Nanobody recognition of the transcriptional regulator WhiB

A tryptophan on a loop of WhiB, a transcriptional regulator from Actinomycetes, is the landmark of the site considered here. Other aromatic side chains, cysteines and several acidic residues share the surface with it.

Target sequence: MDWKLDAACQGEDPERFFPVGHSGSALLQEQQAKDVCRRCPVVEQCLAWAMDTRQEFGVWGGRNEDERRSMRRRAARQTRTDTSRS

Starting nanobody sequence: QVQLVESGGGLVQPGGSLRLSCAASGFTFSKSLMTWVRQAPGKGPEWIAVILRKGRTHRTDSTKGRFTISRDNAKNTLYLQMTSLKPEDTALYYCAKMTSPFGGYDDDYRGPGTQVTVSS

Folding the sequences together gives this model.
């Protein structure tokens, strides 16, 4: 929990980080949340935590749920490839 | 000041239903994001759902279609309707007021929880 106290989003309206849908207003809200994450001193720790805990919704570490899902699929393919080469 | 008290847990058979309640006081409930979190024995906390100020919600895939989060701002009460319960749903369920995006992990703004046990 220590690094979470240093997150830039602690001073923001938490709803900003939970956009719903893919409308124009939801995309704007997502961009605003990512702007906060861009200035966050613990953005890397936040993203790693969200990936490790498989957060299925919300903007975490500057990434939305679809982006994180794509990152997990890419990482799984890389791990499988590395294991085959050993 | 912030007080959250969960109720409605208990022992239920697989396939059964329960409705959990979370009575809130000490803050402006209607202006707060609320969440339900569960913690099974030997596991870390798991976010189940979040409800936004205007009633829009997010839910995890594992409970999607079975659990519904809702709120009654007139009664300062948060609800979790659970159906088609499975043994893996056995956990301590607690509600939390979100003061940050990490709301369910902030001990200062959660209730003590209500136990749900799904067993034959």
């Amino acid at each position: 929990m220590d690094w979470k106290l240093d997150a830039a989003c602690q001073g923001e309206d938490p709803e900003r980080f939970f956009p719903v849908g893919h409308s124009g207003s939801a995309l704007l809200q997502e961009q605003q949340a990512k702007d906060v994450c861009r200035r966050c001193p613990v953005v890397e720790q936040c993203l790693a935590w969200a990936m490790d805990t498989r957060q299925e919704f919300g903007v975490w570490g500057g990434r939305n749920e679809d982006e994180r899902r794509s990152m997990r699929r890419r990482a799984a393919r890389q791990t499988r490839t590395d294991t085959s080469r050993s | 000041q912030v007080q959250l008290v969960e109720s409605g847990g208990g022992l239920v058979q697989p396939g059964g239903s329960l409705r959990l309640s979370c009575a809130a006081s000490g803050f402006t409930f209607s202006k707060s994001l609320m969440t339900w979190v569960r913690q099974a024995p030997g596991k870390g906390p798991e976010w189940i759902a979040v409800i936004l100020r205007k009633g829009r919600t997010h839910r995890t895939d594992s409970t999607k279609g079975r659990f519904t989060i809702s709120r009654d701002n007139a009664k300062n009460t948060l609800y979790l309707q659970m159906t088609s319960l499975k043994p893996e749903d056995t956990a301590l369920y607690y509600c939390a007021k979100m003061t940050s995006p990490f709301g369910g992990y902030d001990d200062d703004y959660r209730g003590p929880g209500t136990q749900v046990t799904v067993s034959s």

All structures and binding effects described here are computed predictions, not measurements. Residues are numbered sequentially along each chain, without an antibody numbering scheme. Each step edits the parent, meaning the best binder so far, and is compared with it.

1. His58Glu in CDR2 and Phe102Pro in CDR3 together rank worse. In the parent, His58 hydrogen-bonds to the backbone of target Phe18 and Pro19, while Phe102 lies in a pocket lined by target Trp3, Trp49, Trp60 and their neighbours. The variant cannot be placed reliably on WhiB, so its new contacts are unknown, and neither edit can be singled out.

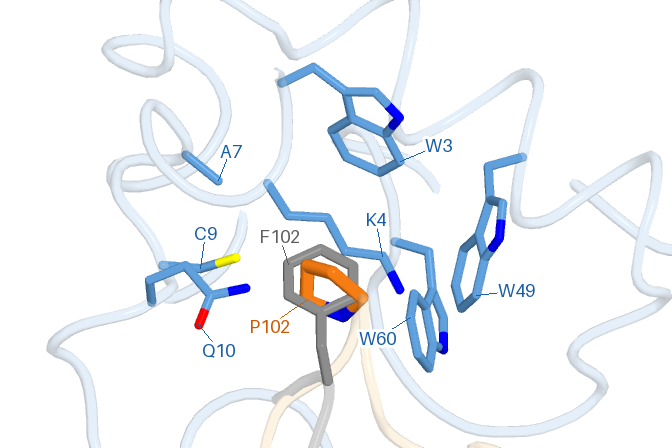
Phe102Pro near target Trp3, Trp49 and Trp60, with the old side chain gray, the new one orange and target residues blue. Throughout, dashed lines are the polar contacts of just the one model drawn; some don't hold up in repeat predictions, and the text doesn't count them.

2. With Leu33Lys in CDR1 and Met98Leu in CDR3, predicted affinity decreases sharply. The parent's Leu33 rests against target Pro14 and Glu15, and its Met98 against target Phe18. No dependable complex emerges. Disturbed nonpolar packing may outweigh any attraction between lysine and the acidic surface.

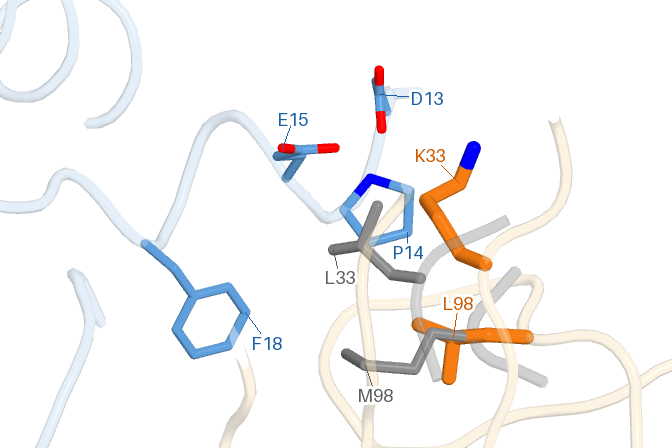
Leu33Lys and Met98Leu beside target Asp13, Pro14, Glu15 and Phe18.

3. Met98Trp alone ranks worse. The flexible methionine lies against target Phe18, and a rigid indole may be too bulky there, although the variant's binding geometry is too uncertain to confirm this.

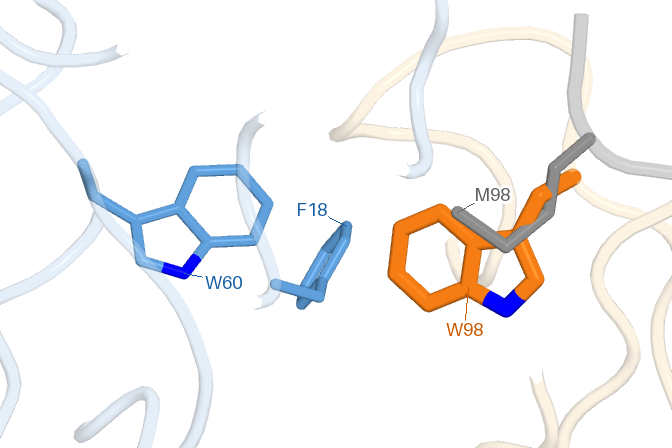
Met98Trp with target Phe18 and Trp60.

4. Phe102Asp causes a large decrease in predicted affinity. The complex again cannot be modelled reliably. A small carboxylate probably fails to fill the target's tryptophan pocket and is costly to strip of water.

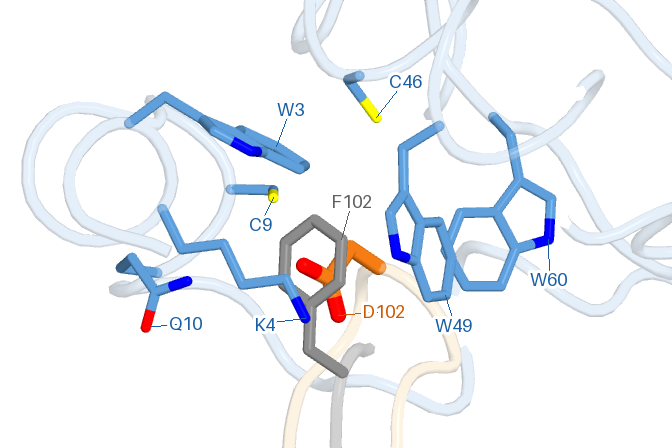
Phe102Asp among target Trp3, Cys9, Trp49 and Trp60.

5. His58Pro increases predicted affinity and is carried forward. Proline gives up histidine's hydrogen bonds but keeps its contacts with target Phe18, Val20 and Phe57. Binder Leu33 and Val50 now reach target Phe18, binder Leu52 reaches target Val20, and binder Asp61 no longer crowds the like charge of target Glu56. A closer fit across the patch seems to repay the lost bonds.

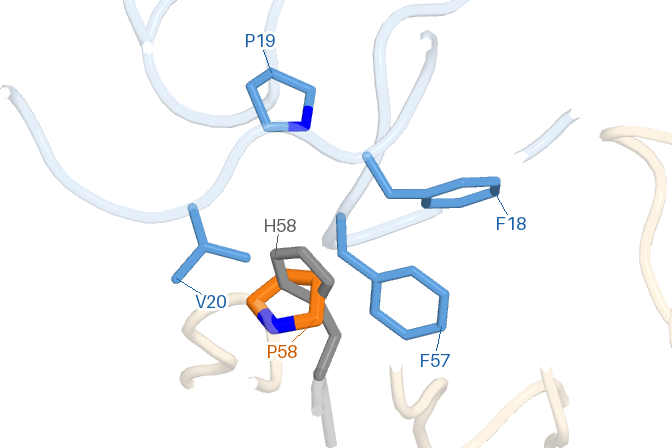
His58Pro beside target Phe18, Pro19, Val20 and Phe57.

6. Thr57Ser in CDR2 with Thr99Asp in CDR3 ranks better, and both edits enter the parent. Binder residue 57 only grazes target Val20 before and after, and Asp99 acquires a marginal contact with target Pro14. Binder Thr60 trades a hydrogen bond to target Glu56 for packing against target Phe57. These small changes do not clearly explain the gain.

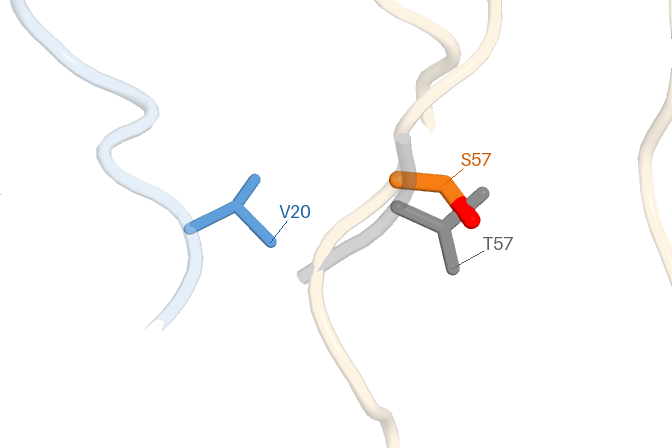
Thr57Ser near target Val20.

7. Predicted affinity decreases with Val50Tyr in CDR2 and Pro101Trp in CDR3. Tyr50 gains a hydrogen bond to target Gln55 but loses Phe57, while Trp101 keeps target Cys9 and Trp60 but loses Pro14 and Phe17. The binder's framework Trp47 also shifts off target Phe18 and Phe57, suggesting that one or both larger rings displace the existing packing.

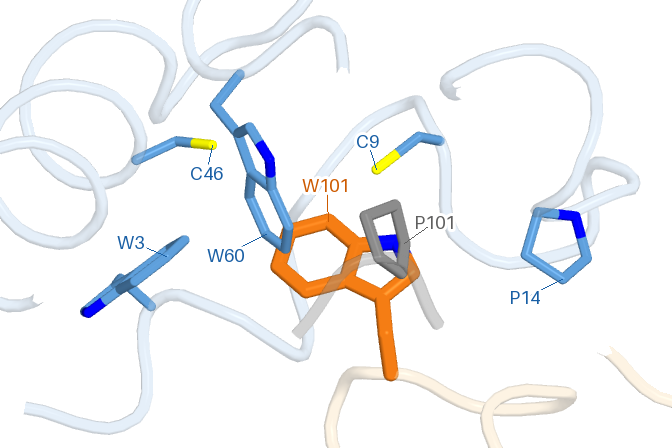
Pro101Trp near target Cys9, Pro14 and Trp60, with the old binder laid onto the new pose.

8. The combination of Leu33Asn, Leu52Val and Met98Ser ranks worse. Asn33 hydrogen-bonds to target Asp13 but leaves Glu15 and Phe18, and Ser98 also loses that phenylalanine. In CDR2, Val52 exchanges target Val20 for Pro14 and Phe18. The whole binder shifts, drawing its Trp47 and Val50 off target Phe18, plausibly because the smaller or more polar side chains support that ring poorly.

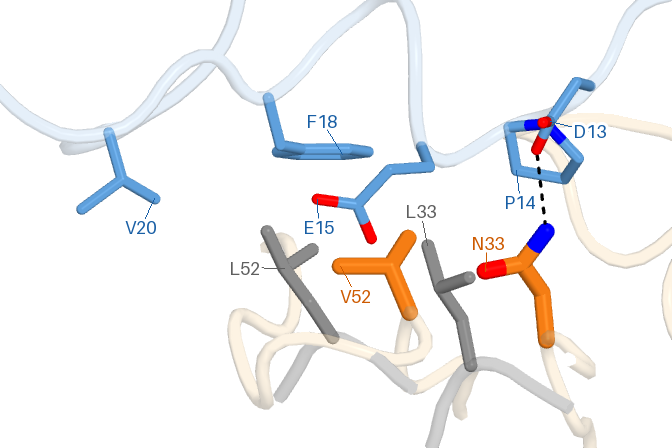
Leu33Asn and Leu52Val with target Asp13, Pro14, Glu15, Phe18 and Val20.

9. Leu52Ile and Phe102Tyr together decrease predicted affinity. Isoleucine retains target Glu15 and Val20, and tyrosine keeps the pocket contacts apart from target Ala7. The contacts thus explain little, although an added hydroxyl in a largely nonpolar pocket could carry a cost.

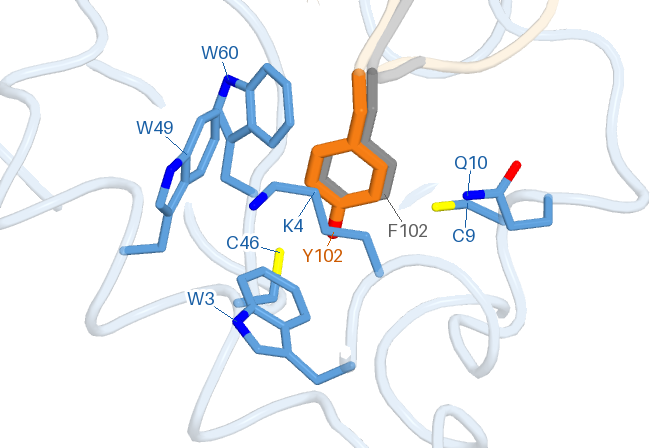
Phe102Tyr among target Trp3, Cys46, Trp49 and Trp60.

10. A design with Leu52Ile, Ser100Phe and Phe102Met ranks far worse. Ile52 again preserves its contacts, and Phe100 in CDR3 reaches target Cys9, whereas serine only skims Gln10 and Pro14. Met102, however, retains only target Lys4, and binder Pro101 loses target Trp60. Withdrawal from the tryptophan pocket is the likeliest cause, whichever edit drives it.

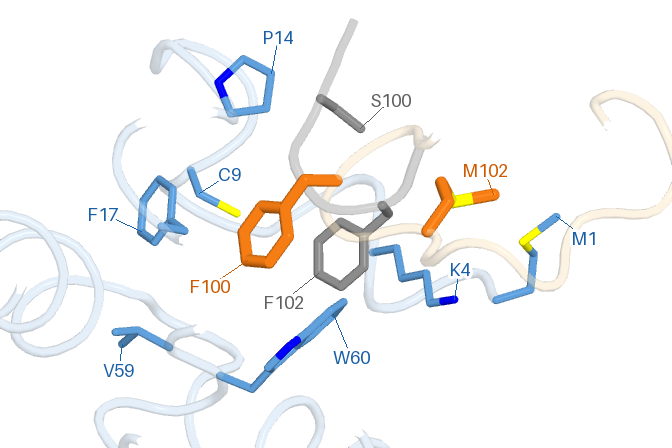
Phe102Met and Ser100Phe near target Lys4, Cys9, Pro14 and Trp60.

11. Arg56Leu in CDR2 with Ser100Gln ranks worse. Gln100 makes firmer contact with target Gln10, but Leu56 loses arginine's contact with target Val20. The loss of reach or positive charge may outweigh the new packing, though the two edits are not separated.

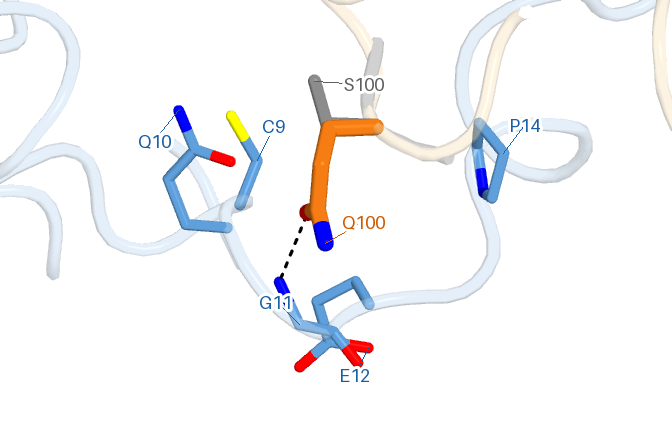
Ser100Gln beside target Cys9, Gln10 and Pro14.

12. With Ser32Ala, Ser100Lys and Tyr105Leu, predicted affinity increases, and this design becomes the parent. Position 32 in CDR1 has no persistent target contact in either form. Lys100 settles against target Gln10, as does binder Pro101. Leu105 in CDR3 keeps target Trp49 but gives up a hydrogen bond to Gln55, and binder Trp47 now meets both target residues. The smaller leucine may make room for Trp47, and lysine may suit the acidic surroundings, but no edit can take sole credit.

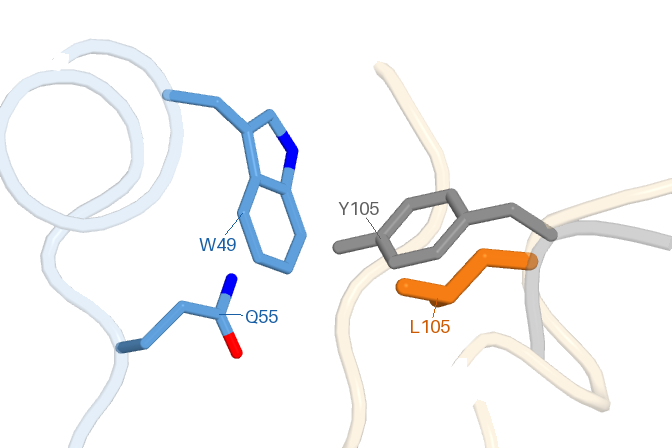
Tyr105Leu with target Trp49 and Gln55.

13. Pro58Leu, Asp99Asn and Leu105Tyr together rank far worse. Leu58 adds contact with target Phe18, Asn99 remains marginal at target Pro14, and Tyr105 restores the hydrogen bond to target Gln55. Yet binder Leu33 loses target Phe18, and binder Trp47 loses target Trp49 and Gln55. The local gains apparently come at the expense of neighbouring packing.

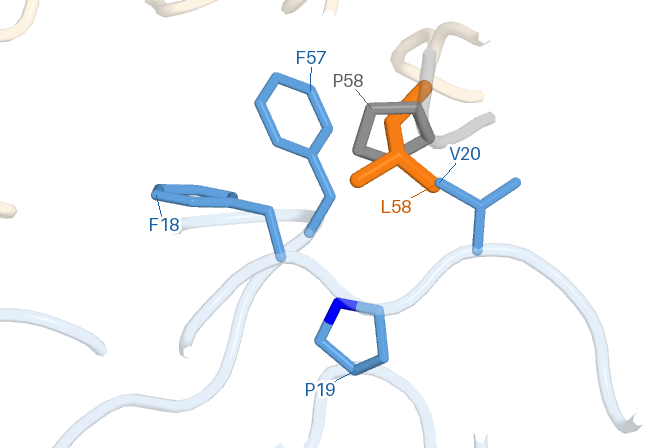
Pro58Leu beside target Phe18, Val20 and Phe57.

14. Leu52Asn, Pro58Gln and Phe102Tyr bring a steep decrease in predicted affinity. Asn52 and Gln58 both lose target Val20, and binder Val50 loses target Phe18. New hydrogen bonds join Gln58 to target Glu65, and Tyr102 to target Gln10 and the Lys4 backbone, but the tyrosine leaves target Trp49. These polar bonds appear to be poor compensation for the nonpolar contact lost.

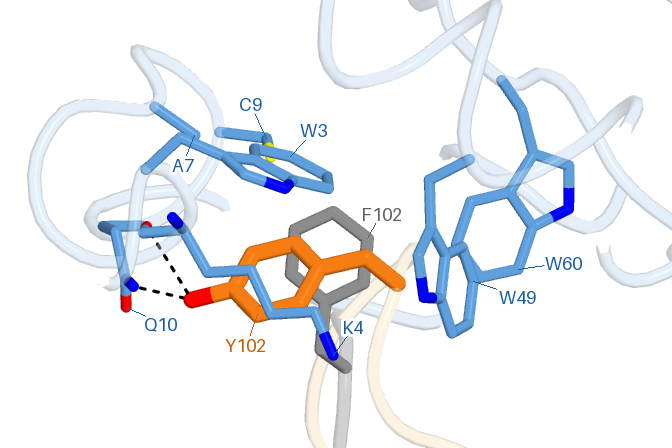
Phe102Tyr among target Lys4, Gln10, Trp49 and Trp60.

15. Arg56Lys leaves predicted affinity about the same, and the parent keeps its arginine. Lysine lies against target Val20 as arginine does, suggesting that either long, positively charged side chain serves.

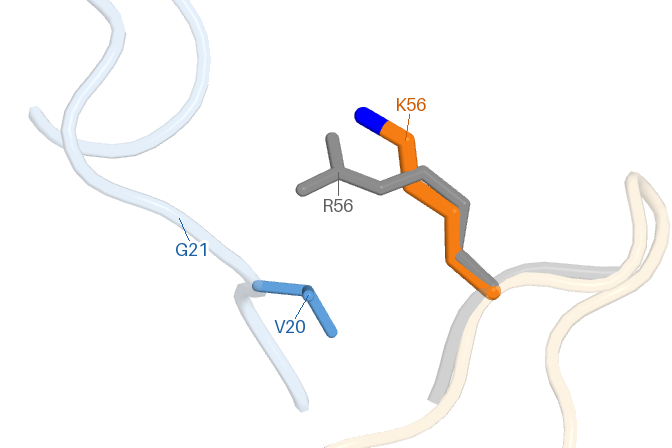
Arg56Lys near target Val20 and Gly21.

16. The pair Val50Leu and Leu52Val ranks worse. Binder position 50 still meets target Phe18 and Phe57, and position 52 still meets target Glu15 and Val20, although binder Lys100 loses target Gln10. The contacts offer little explanation; side-chain shape may matter even when the partners stay the same.

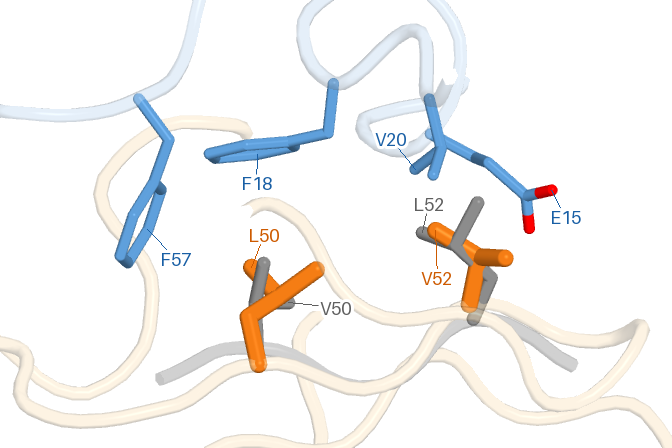
Leu52Val and Val50Leu with target Glu15, Phe18, Val20 and Phe57.

17. Arg56Trp alone greatly decreases predicted affinity. Tryptophan still touches target Val20, but binder Leu33 and Trp47 lose target Phe18, and binder Arg53 loses its backbone hydrogen bond with target Glu15. The bulky, neutral ring appears to unsettle the interface well beyond its own position.

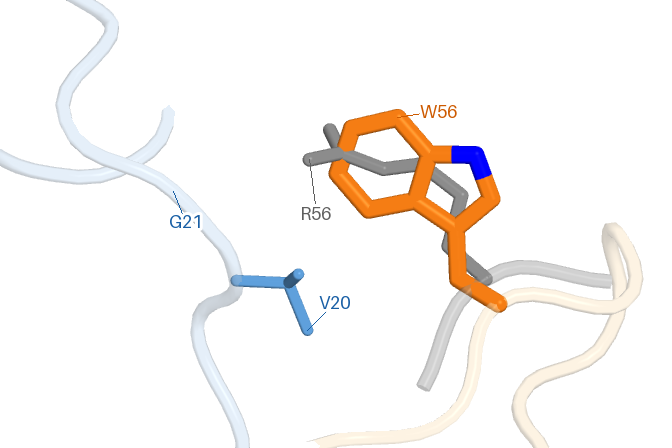
Arg56Trp near target Val20 and Gly21.

18. With Phe102Ser, Leu105Ile and Asp106Glu, all in CDR3, the design ranks far worse. Ser102 keeps target Lys4 and hydrogen-bonds to Gln10 but loses the pocket's tryptophans. Ile105 falls away from target Trp49, and binder Pro101 from target Trp60. Glu106 avoids the parent's close approach to the like charge of target Asp2, a relief that seems small beside the lost packing.

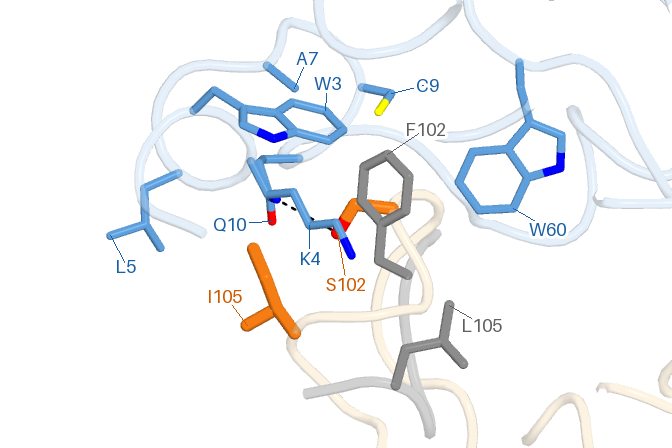
Phe102Ser and Leu105Ile with target Trp3, Lys4, Gln10 and Trp60.

The best design is the one from step 12, carrying Ser32Ala, Thr57Ser, His58Pro, Thr99Asp, Ser100Lys and Tyr105Leu. It ranks far better than the start, and its interface is predicted with moderate confidence.

Final sequence: QVQLVESGGGLVQPGGSLRLSCAASGFTFSKALMTWVRQAPGKGPEWIAVILRKGRSPRTDSTKGRFTISRDNAKNTLYLQMTSLKPEDTALYYCAKMDKPFGGLDDDYRGPGTQVTVSS

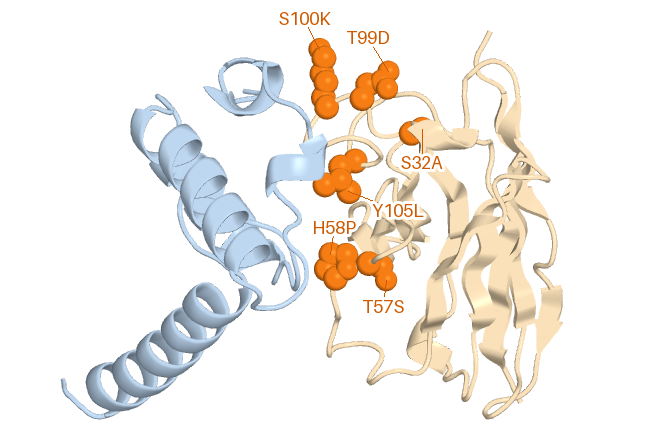
The whole final complex, with the target pale blue, the binder pale orange and side chains that differ from the start as orange spheres.

The predictions favor a binder that covers two nonpolar patches at once. At the first, binder Phe102 occupies the pocket of target Trp3, Trp49 and Trp60, flanked by binder Pro101 and Leu105. Every design that replaces this phenylalanine ranks lower, though only aspartate is tested alone. At the second, binder Leu33, Trp47, Val50, Leu52, Pro58 and Met98 fit around target Phe18, Val20 and Phe57. Proline at 58 is the only improvement isolated by a single edit.

Around these patches, the favored design pairs binder Arg53 with target Asp13 and Glu15, and binder Asp61 with target Arg69, while framework residues 60 to 62 hydrogen-bond to target Glu56. The predictions prefer arginine or lysine at binder position 56 and accept lysine at 100. They disfavor tryptophan at 56 or 98 and, on the evidence of combined edits, large rings at 50 and 101, polar replacements in either patch, and hydrogen bonds gained at the cost of nonpolar packing.